# Designing an antibody Fv against a Pseudomonas MafI family immunity protein

Target: MHHRNKDLRADFIEVLDEVSTLMSMAYEQLGPVPEDHALAQAGLENGREAVLDYVDHNEASLAFEHLLYMIDEPPLVISKKCRVVLARIATTLEMPFNE

Starting design: VH: EVKLVESGGGLVKPGGSLKLSCAASGFSMLYSWMSWIRQTPEKRLEWVATIIGRFENTYYPDSVKGRFTISKDNARNTLYLQMSSLRSGDTALYYCTRSRPGLNSKLVWGQGTTVTVSS VL: DVLMTQTPLSLPVSLGDQASISCRSSQSIDESDPFISLEWYLQKPGQSPKLLIYKASNRASGVPDRFSGSGSGTDFTLKISRVEAEDLGVYYCFQRSYRSFTFGSGTKLEIK

Co-folded model of the target and the binder:
Amino acid sequence: MHHRNKDLRADFIEVLDEVSTLMSMAYEQLGPVPEDHALAQAGLENGREAVLDYVDHNEASLAFEHLLYMIDEPPLVISKKCRVVLARIATTLEMPFNE
Amino acid sequence: EVKLVESGGGLVKPGGSLKLSCAASGFSMLYSWMSWIRQTPEKRLEWVATIIGRFENTYYPDSVKGRFTISKDNARNTLYLQMSSLRSGDTALYYCTRSRPGLNSKLVWGQGTTVTVSS
Amino acid sequence: DVLMTQTPLSLPVSLGDQASISCRSSQSIDESDPFISLEWYLQKPGQSPKLLIYKASNRASGVPDRFSGSGSGTDFTLKISRVEAEDLGVYYCFQRSYRSFTFGSGTKLEIK
Repeated sequence: MHHRNKDLRADFIEVLDEVSTLMSMAYEQLGPVPEDHALAQAGLENGREAVLDYVDHNEASLAFEHLLYMIDEPPLVISKKCRVVLARIATTLEMPFNE
Repeated sequence: EVKLVESGGGLVKPGGSLKLSCAASGFSMLYSWMSWIRQTPEKRLEWVATIIGRFENTYYPDSVKGRFTISKDNARNTLYLQMSSLRSGDTALYYCTRSRPGLNSKLVWGQGTTVTVSS
Repeated sequence: DVLMTQTPLSLPVSLGDQASISCRSSQSIDESDPFISLEWYLQKPGQSPKLLIYKASNRASGVPDRFSGSGSGTDFTLKISRVEAEDLGVYYCFQRSYRSFTFGSGTKLEIK
């Protein structure tokens, strides 16, 4: 349990590193964000902190939910490497995930 | 614009069943945190049920657990509340609410649909 | 189970008065917890509740600065510095989490 949480957190960080980079690129391409745009959602802009807060509060399934929300809502196109790590997270949490 | 419209309320006898609907527009329900909250004739607010996001985890207070089922149809962007074994204490105005993921998001409320449980 | 106790249940005022409403929780609320928000709502007749304050002290967008929230732990206060006619109605405190809500019993703000 303790060992799996450490490995699990590292997997979340690996995905978040890519997702945060892609999110930053999306904000840069758009420029000023209209209030009705998908990127106006605080859960996207502050998503890294939210996901890690969920992981650190033993709410890893909510963390995974929020991570998928960050990927799907903009949407973002993630790498195959990132998808493999997502699949590992899903397996660890016993949650469904289609690559 | 974000909008929630509840329907399906009515008069029902104790022990009866009723299904409420909440049609949502202006946002996708897929990742939303959706809840039912009711207001009694005495103006007390009571939480009834919550369904969370894509994986649809559900939560209920003990007062309705086993009698009520929250569900949603993402393709129709509609939230449901299936109520059974209704009691007089279930008489209320039932509100549908939506939050985006995280507690930084303002709740959106519908106008409510009235359920009356009476002999 | 968390219980939220509001006082007073009825608060008669004259326009221009200061009003103060108290909310007490049976369990301590940590506003730094990302999963909990102590909120204040106003419900006018025939309307759904409208957010005034979130995370105990933050005014929601569009809420006049005559409204202020304060408190921590188990004791929370909503203050209205100069009551206007549009402020009349029932005030509720909420403890909101990602899965559930706990509500105070309400305080009716009304003209003397």

The site is largely helical, mixing acidic side chains (E59, E65, D72) with hydrophobic and aromatic ones (Y54, L62, F64, L68, Y69, M95). Antibody residues are marked HC (heavy chain) or LC (light chain) and numbered sequentially along each chain; unmarked residues are the target's. All structures and binding outcomes here are computed, not measured.

## HC Y31H and HC N57R

Q: HC Y31 touches E65, L68 and Y69 and hydrogen-bonds to D72; HC N57 has no lasting contact. Do these changes enhance binding?

A: Yes, predicted binding is enhanced, and this mutant becomes the working design. Histidine keeps L68, Y69 and the D72 bond, while arginine reaches S61. Either change could be responsible.

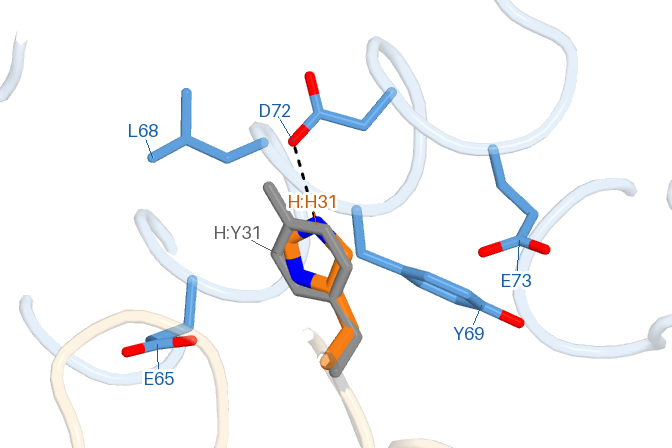
HC Y31H (old side chain gray, new orange) with target E65, L68, Y69, D72 and E73 (blue). Dashes in these pictures mark polar contacts in a single prediction; the text goes by what most predictions agree on, which may be fewer bonds.

## HC F55R

Q: HC F55 nestles among F64, E65, L68 and M95. What is the expected effect of arginine?

A: It is expected to diminish binding greatly. Only the M95 contact and a backbone hydrogen bond to E65 survive. This largely hydrophobic patch probably prefers a ring to a flexible, charged chain.

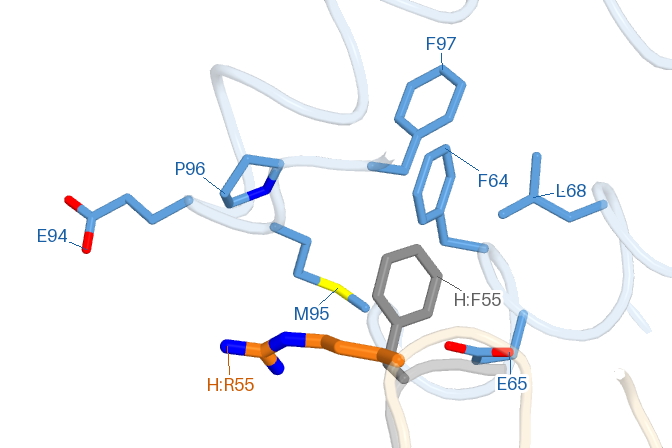
HC F55R with target F64, E65, L68 and M95.

## HC G102D

Q: HC G102 only grazes Y54. Is aspartate harmful or helpful to the complex?

A: Helpful, by prediction, and the change is kept. Aspartate rests against A42 and G43, probably filling space that glycine leaves empty.

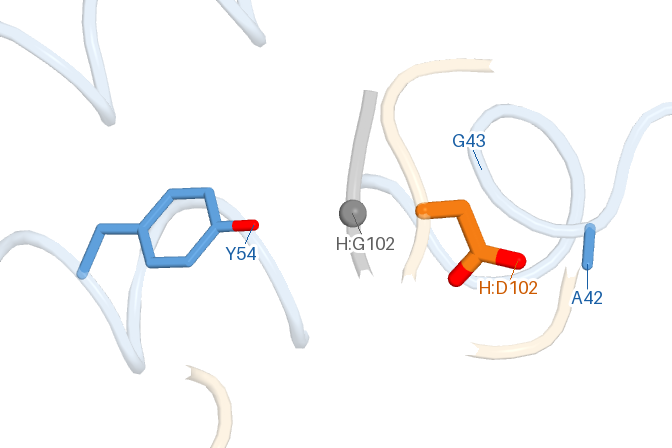
HC G102D with target A42, G43 and Y54.

## HC R57W and HC D102N

Q: HC R57 now just brushes S61, and HC D102 meets A42 and G43. What happens to binding with these changes?

A: Predicted binding decreases sharply. Tryptophan contacts S61 and M95, while asparagine only skims A42, G43 and Y54. The looser fit may matter, but each change also removes a charge, and their effects cannot be separated.

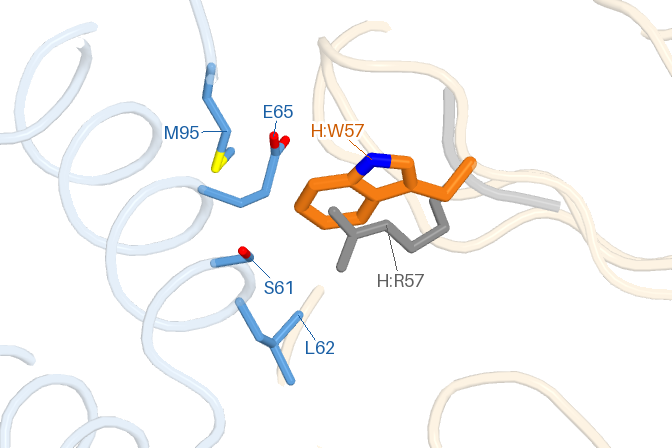
HC R57W with target S61, L62, E65 and M95.

## HC R54S

Q: HC R54 forms a salt bridge with D72 and a backbone hydrogen bond to E65. Does serine enhance binding?

A: No, modelled binding is greatly diminished. Serine bonds to E65, but the salt bridge disappears, as does the HC F55 backbone bond to E65. Reaching D72 likely takes a long, positive side chain.

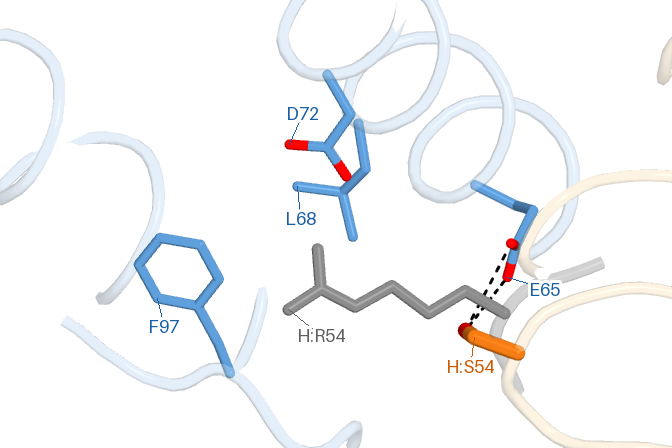
HC R54S with target E65, L68, D72 and F97.

## HC R54Y, HC P101A and HC D102Q

Q: HC R54 pairs with D72, HC P101 lies against Y69 and bonds to H66, and HC D102 meets A42 and G43. What effect should we expect?

A: Binding is expected to diminish. Tyrosine reaches F97 and the N98 backbone, and glutamine touches A42 and bonds to the G43 backbone. Losing the D72 salt bridge and proline's Y69 contact may outweigh these gains.

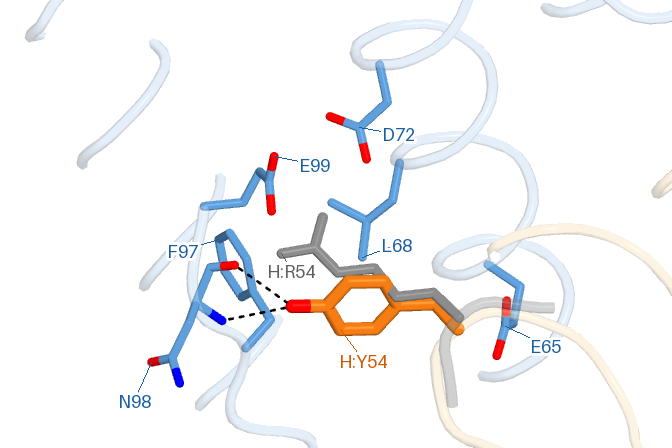
HC R54Y with target E65, D72, F97 and N98.

## HC R54V, HC P101A and LC Y98A

Q: HC R54 pairs with D72, HC P101 meets H66 and Y69, and LC Y98 touches L62. Are these changes harmful or helpful?

A: Very harmful, in the model. Valine touches E65 but not D72, HC A101 keeps only H66, and LC A98 makes no stable contact. New contacts elsewhere apparently cannot offset the combined losses.

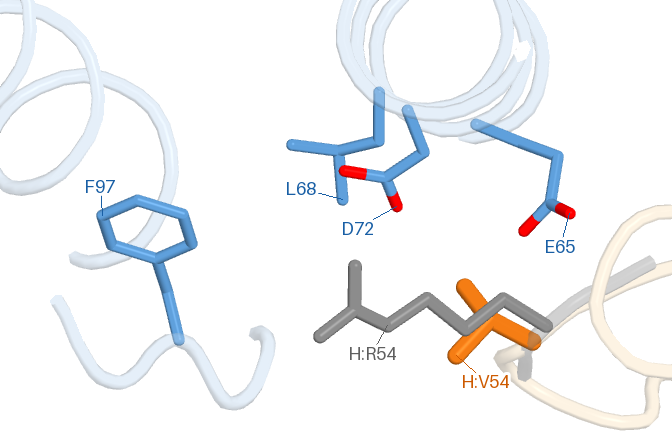
HC R54V with target E65, L68, D72 and F97.

## HC H31R, HC F55Y and HC R57E

Q: HC H31 now bonds to E65 and D72, HC F55 occupies the hydrophobic patch, and HC R57 brushes S61. What happens to binding in this mutant?

A: Predicted binding falls steeply. The antibody cannot be placed reliably on the target, so contacts cannot show which change is responsible.

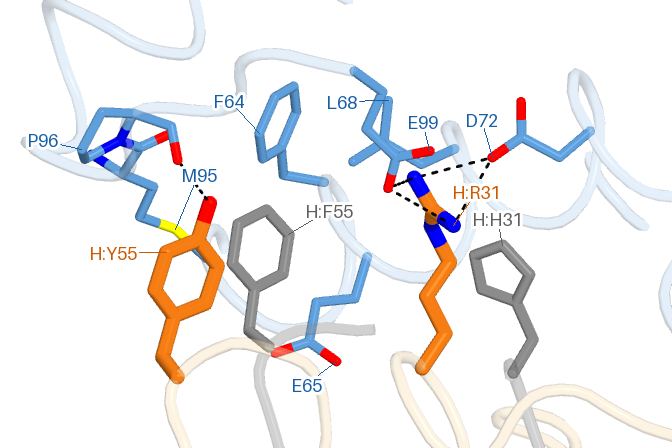
HC F55Y and HC H31R with target F64, E65, L68, D72 and M95.

## HC F55H

Q: HC F55 contacts F64, E65, L68 and M95. Is binding enhanced by histidine?

A: No, predicted binding is essentially unaltered, and phenylalanine stays. Histidine loses L68 but adds hydrogen bonds to E65 and the backbones of M95 and P96. Polar contacts plausibly compensate for the smaller ring.

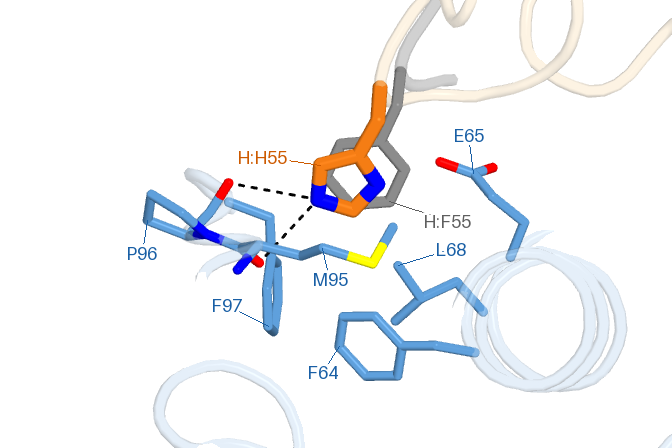
HC F55H with target F64, E65, L68, M95 and P96.

## HC G53W, HC R100T and LC Y98F

Q: HC G53 grazes E65, HC R100 touches Q41, and LC Y98 touches L62. What is the expected effect?

A: Binding is expected to diminish greatly. Tryptophan finds no stable partner, threonine meets Y69 instead of Q41, and phenylalanine keeps L62. HC R54 and HC F55 lose their backbone bonds to E65, perhaps because tryptophan distorts their loop, though no change is isolated.

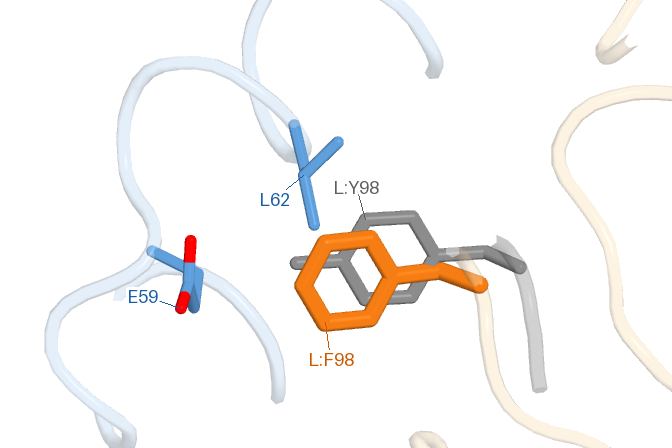
LC Y98F with target E59 and L62.

## HC G53P

Q: HC G53 makes only glancing contact with E65. Is proline harmful or helpful?

A: It is predicted to be very harmful, and no reliable complex emerges. The loop may need a backbone shape or tight spacing that glycine allows.

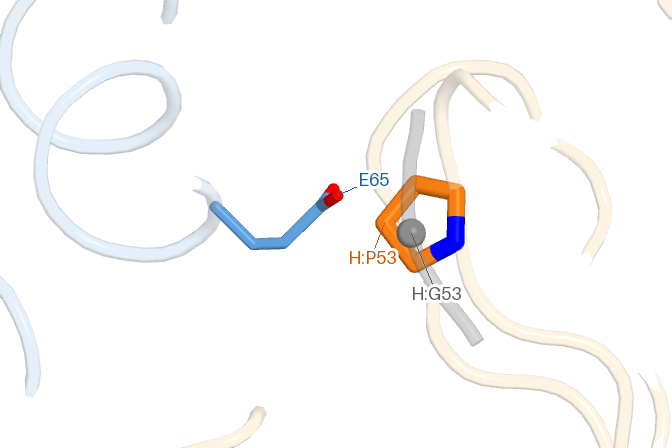
HC G53P, laid onto the earlier design's pose, with target E65.

## LC P34F, LC F35N and LC Y98P

Q: LC P34 touches D53 and H57; LC F35 touches Y54, H57, E59 and L62; LC Y98 touches L62. What happens to binding with these changes?

A: Predicted binding increases, and all three join the working design. Phenylalanine spreads across N46, E49, A50, D53 and Y54, its backbone bonding to Y54. Asparagine hydrogen-bonds to D53, and proline keeps L62. Broader coverage of this helix may explain the gain, but credit belongs to the set.

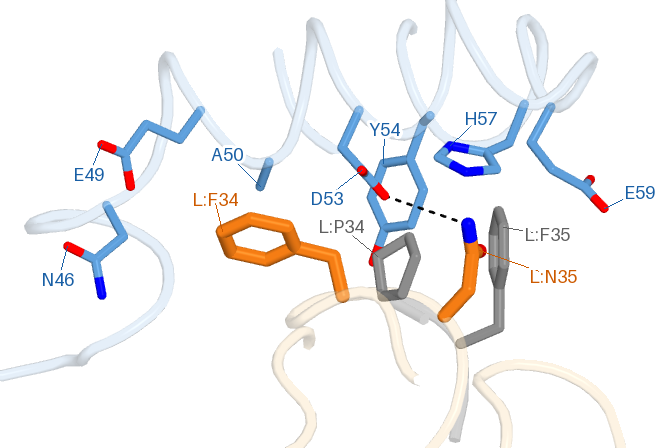
LC P34F and LC F35N with target N46, E49, A50, D53, Y54 and H57.

## HC W33F, HC P101Q and HC D102I

Q: HC W33 skims Y54, HC P101 meets H66 and Y69, and HC D102 touches A42 and now bonds to the G43 backbone. Does this mutant enhance binding?

A: No, computed binding is diminished. Phenylalanine reaches L62, but glutamine keeps only H66 and isoleucine has no consistent contact. The losses at Y69, A42 and G43 may be the cause.

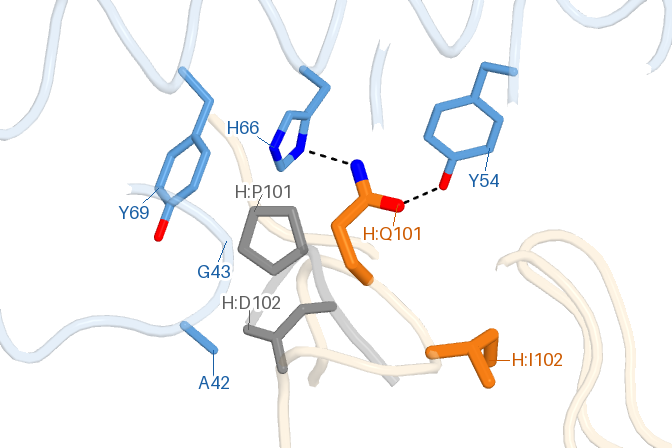
HC P101Q and HC D102I with target A42, G43, Y54, H66 and Y69.

## HC W33Y, HC R100N and LC F34R

Q: HC W33 skims Y54, HC R100 touches Q41, and LC F34 lies along the helix from N46 to Y54. What effect is expected?

A: Binding is expected to diminish. Tyrosine bonds to Y54, but asparagine makes only faint contacts and arginine keeps just A50 and D53. LC D33 also comes close to the like-charged D53. Reduced coverage and repulsion could both contribute.

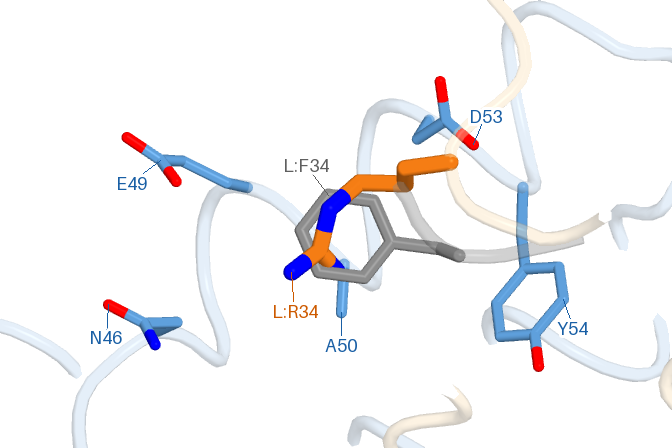
LC F34R with target N46, E49, A50, D53 and Y54.

## HC I52P and HC P101E

Q: HC I52 leans on L62, and HC P101 meets H66 and Y69. Is this pair of changes harmful or helpful?

A: Very harmful, by prediction, with no dependable structure to explain why. Proline might distort its loop, or the acidic site might repel glutamate.

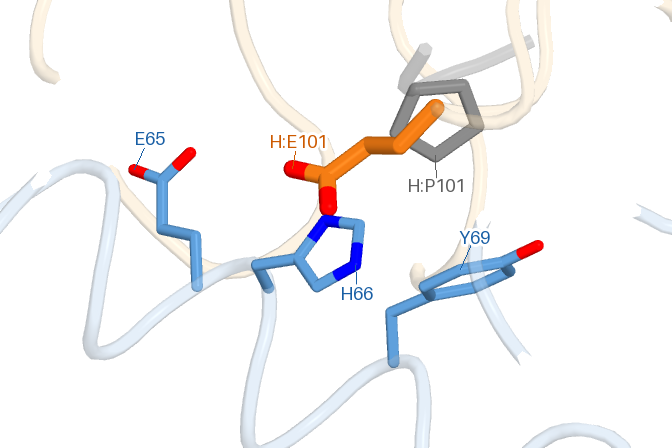
HC P101E with target E65, H66 and Y69.

## The final design

The best design combines HC Y31H, HC N57R, HC G102D, LC P34F, LC F35N and LC Y98P. Its predicted binding is far better than the starting design's, and its interface is modelled with confidence.

Final sequence: VH: EVKLVESGGGLVKPGGSLKLSCAASGFSMLHSWMSWIRQTPEKRLEWVATIIGRFERTYYPDSVKGRFTISKDNARNTLYLQMSSLRSGDTALYYCTRSRPDLNSKLVWGQGTTVTVSS VL: DVLMTQTPLSLPVSLGDQASISCRSSQSIDESDFNISLEWYLQKPGQSPKLLIYKASNRASGVPDRFSGSGSGTDFTLKISRVEAEDLGVYYCFQRSPRSFTFGSGTKLEIK

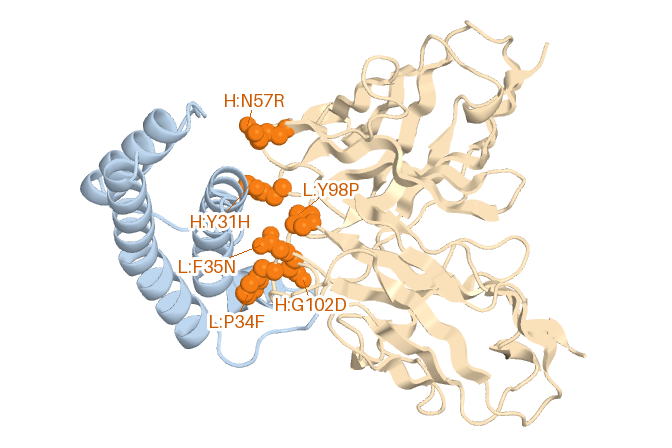
The final complex, with the target pale blue, the antibody pale orange and changed side chains as orange spheres.

## What this target wants

The clearest preferences lie in the loop facing E65. There the predictions favor glycine at HC 53, arginine at HC 54 to pair with D72, and phenylalanine or histidine at HC 55 against F64 and M95. They also favor aspartate over glycine at HC 102, beside A42 and G43.

With evidence only from combined changes, they favor HC H31 bonding to D72, HC R57 beside S61, HC P101 against Y69, an aromatic LC F34 along the helix, a polar LC N35 bonding to D53, and a compact LC P98 on L62.

They argue against proline at HC 53, arginine at HC 55, and giving up the D72 salt bridge, even when new contacts appear elsewhere.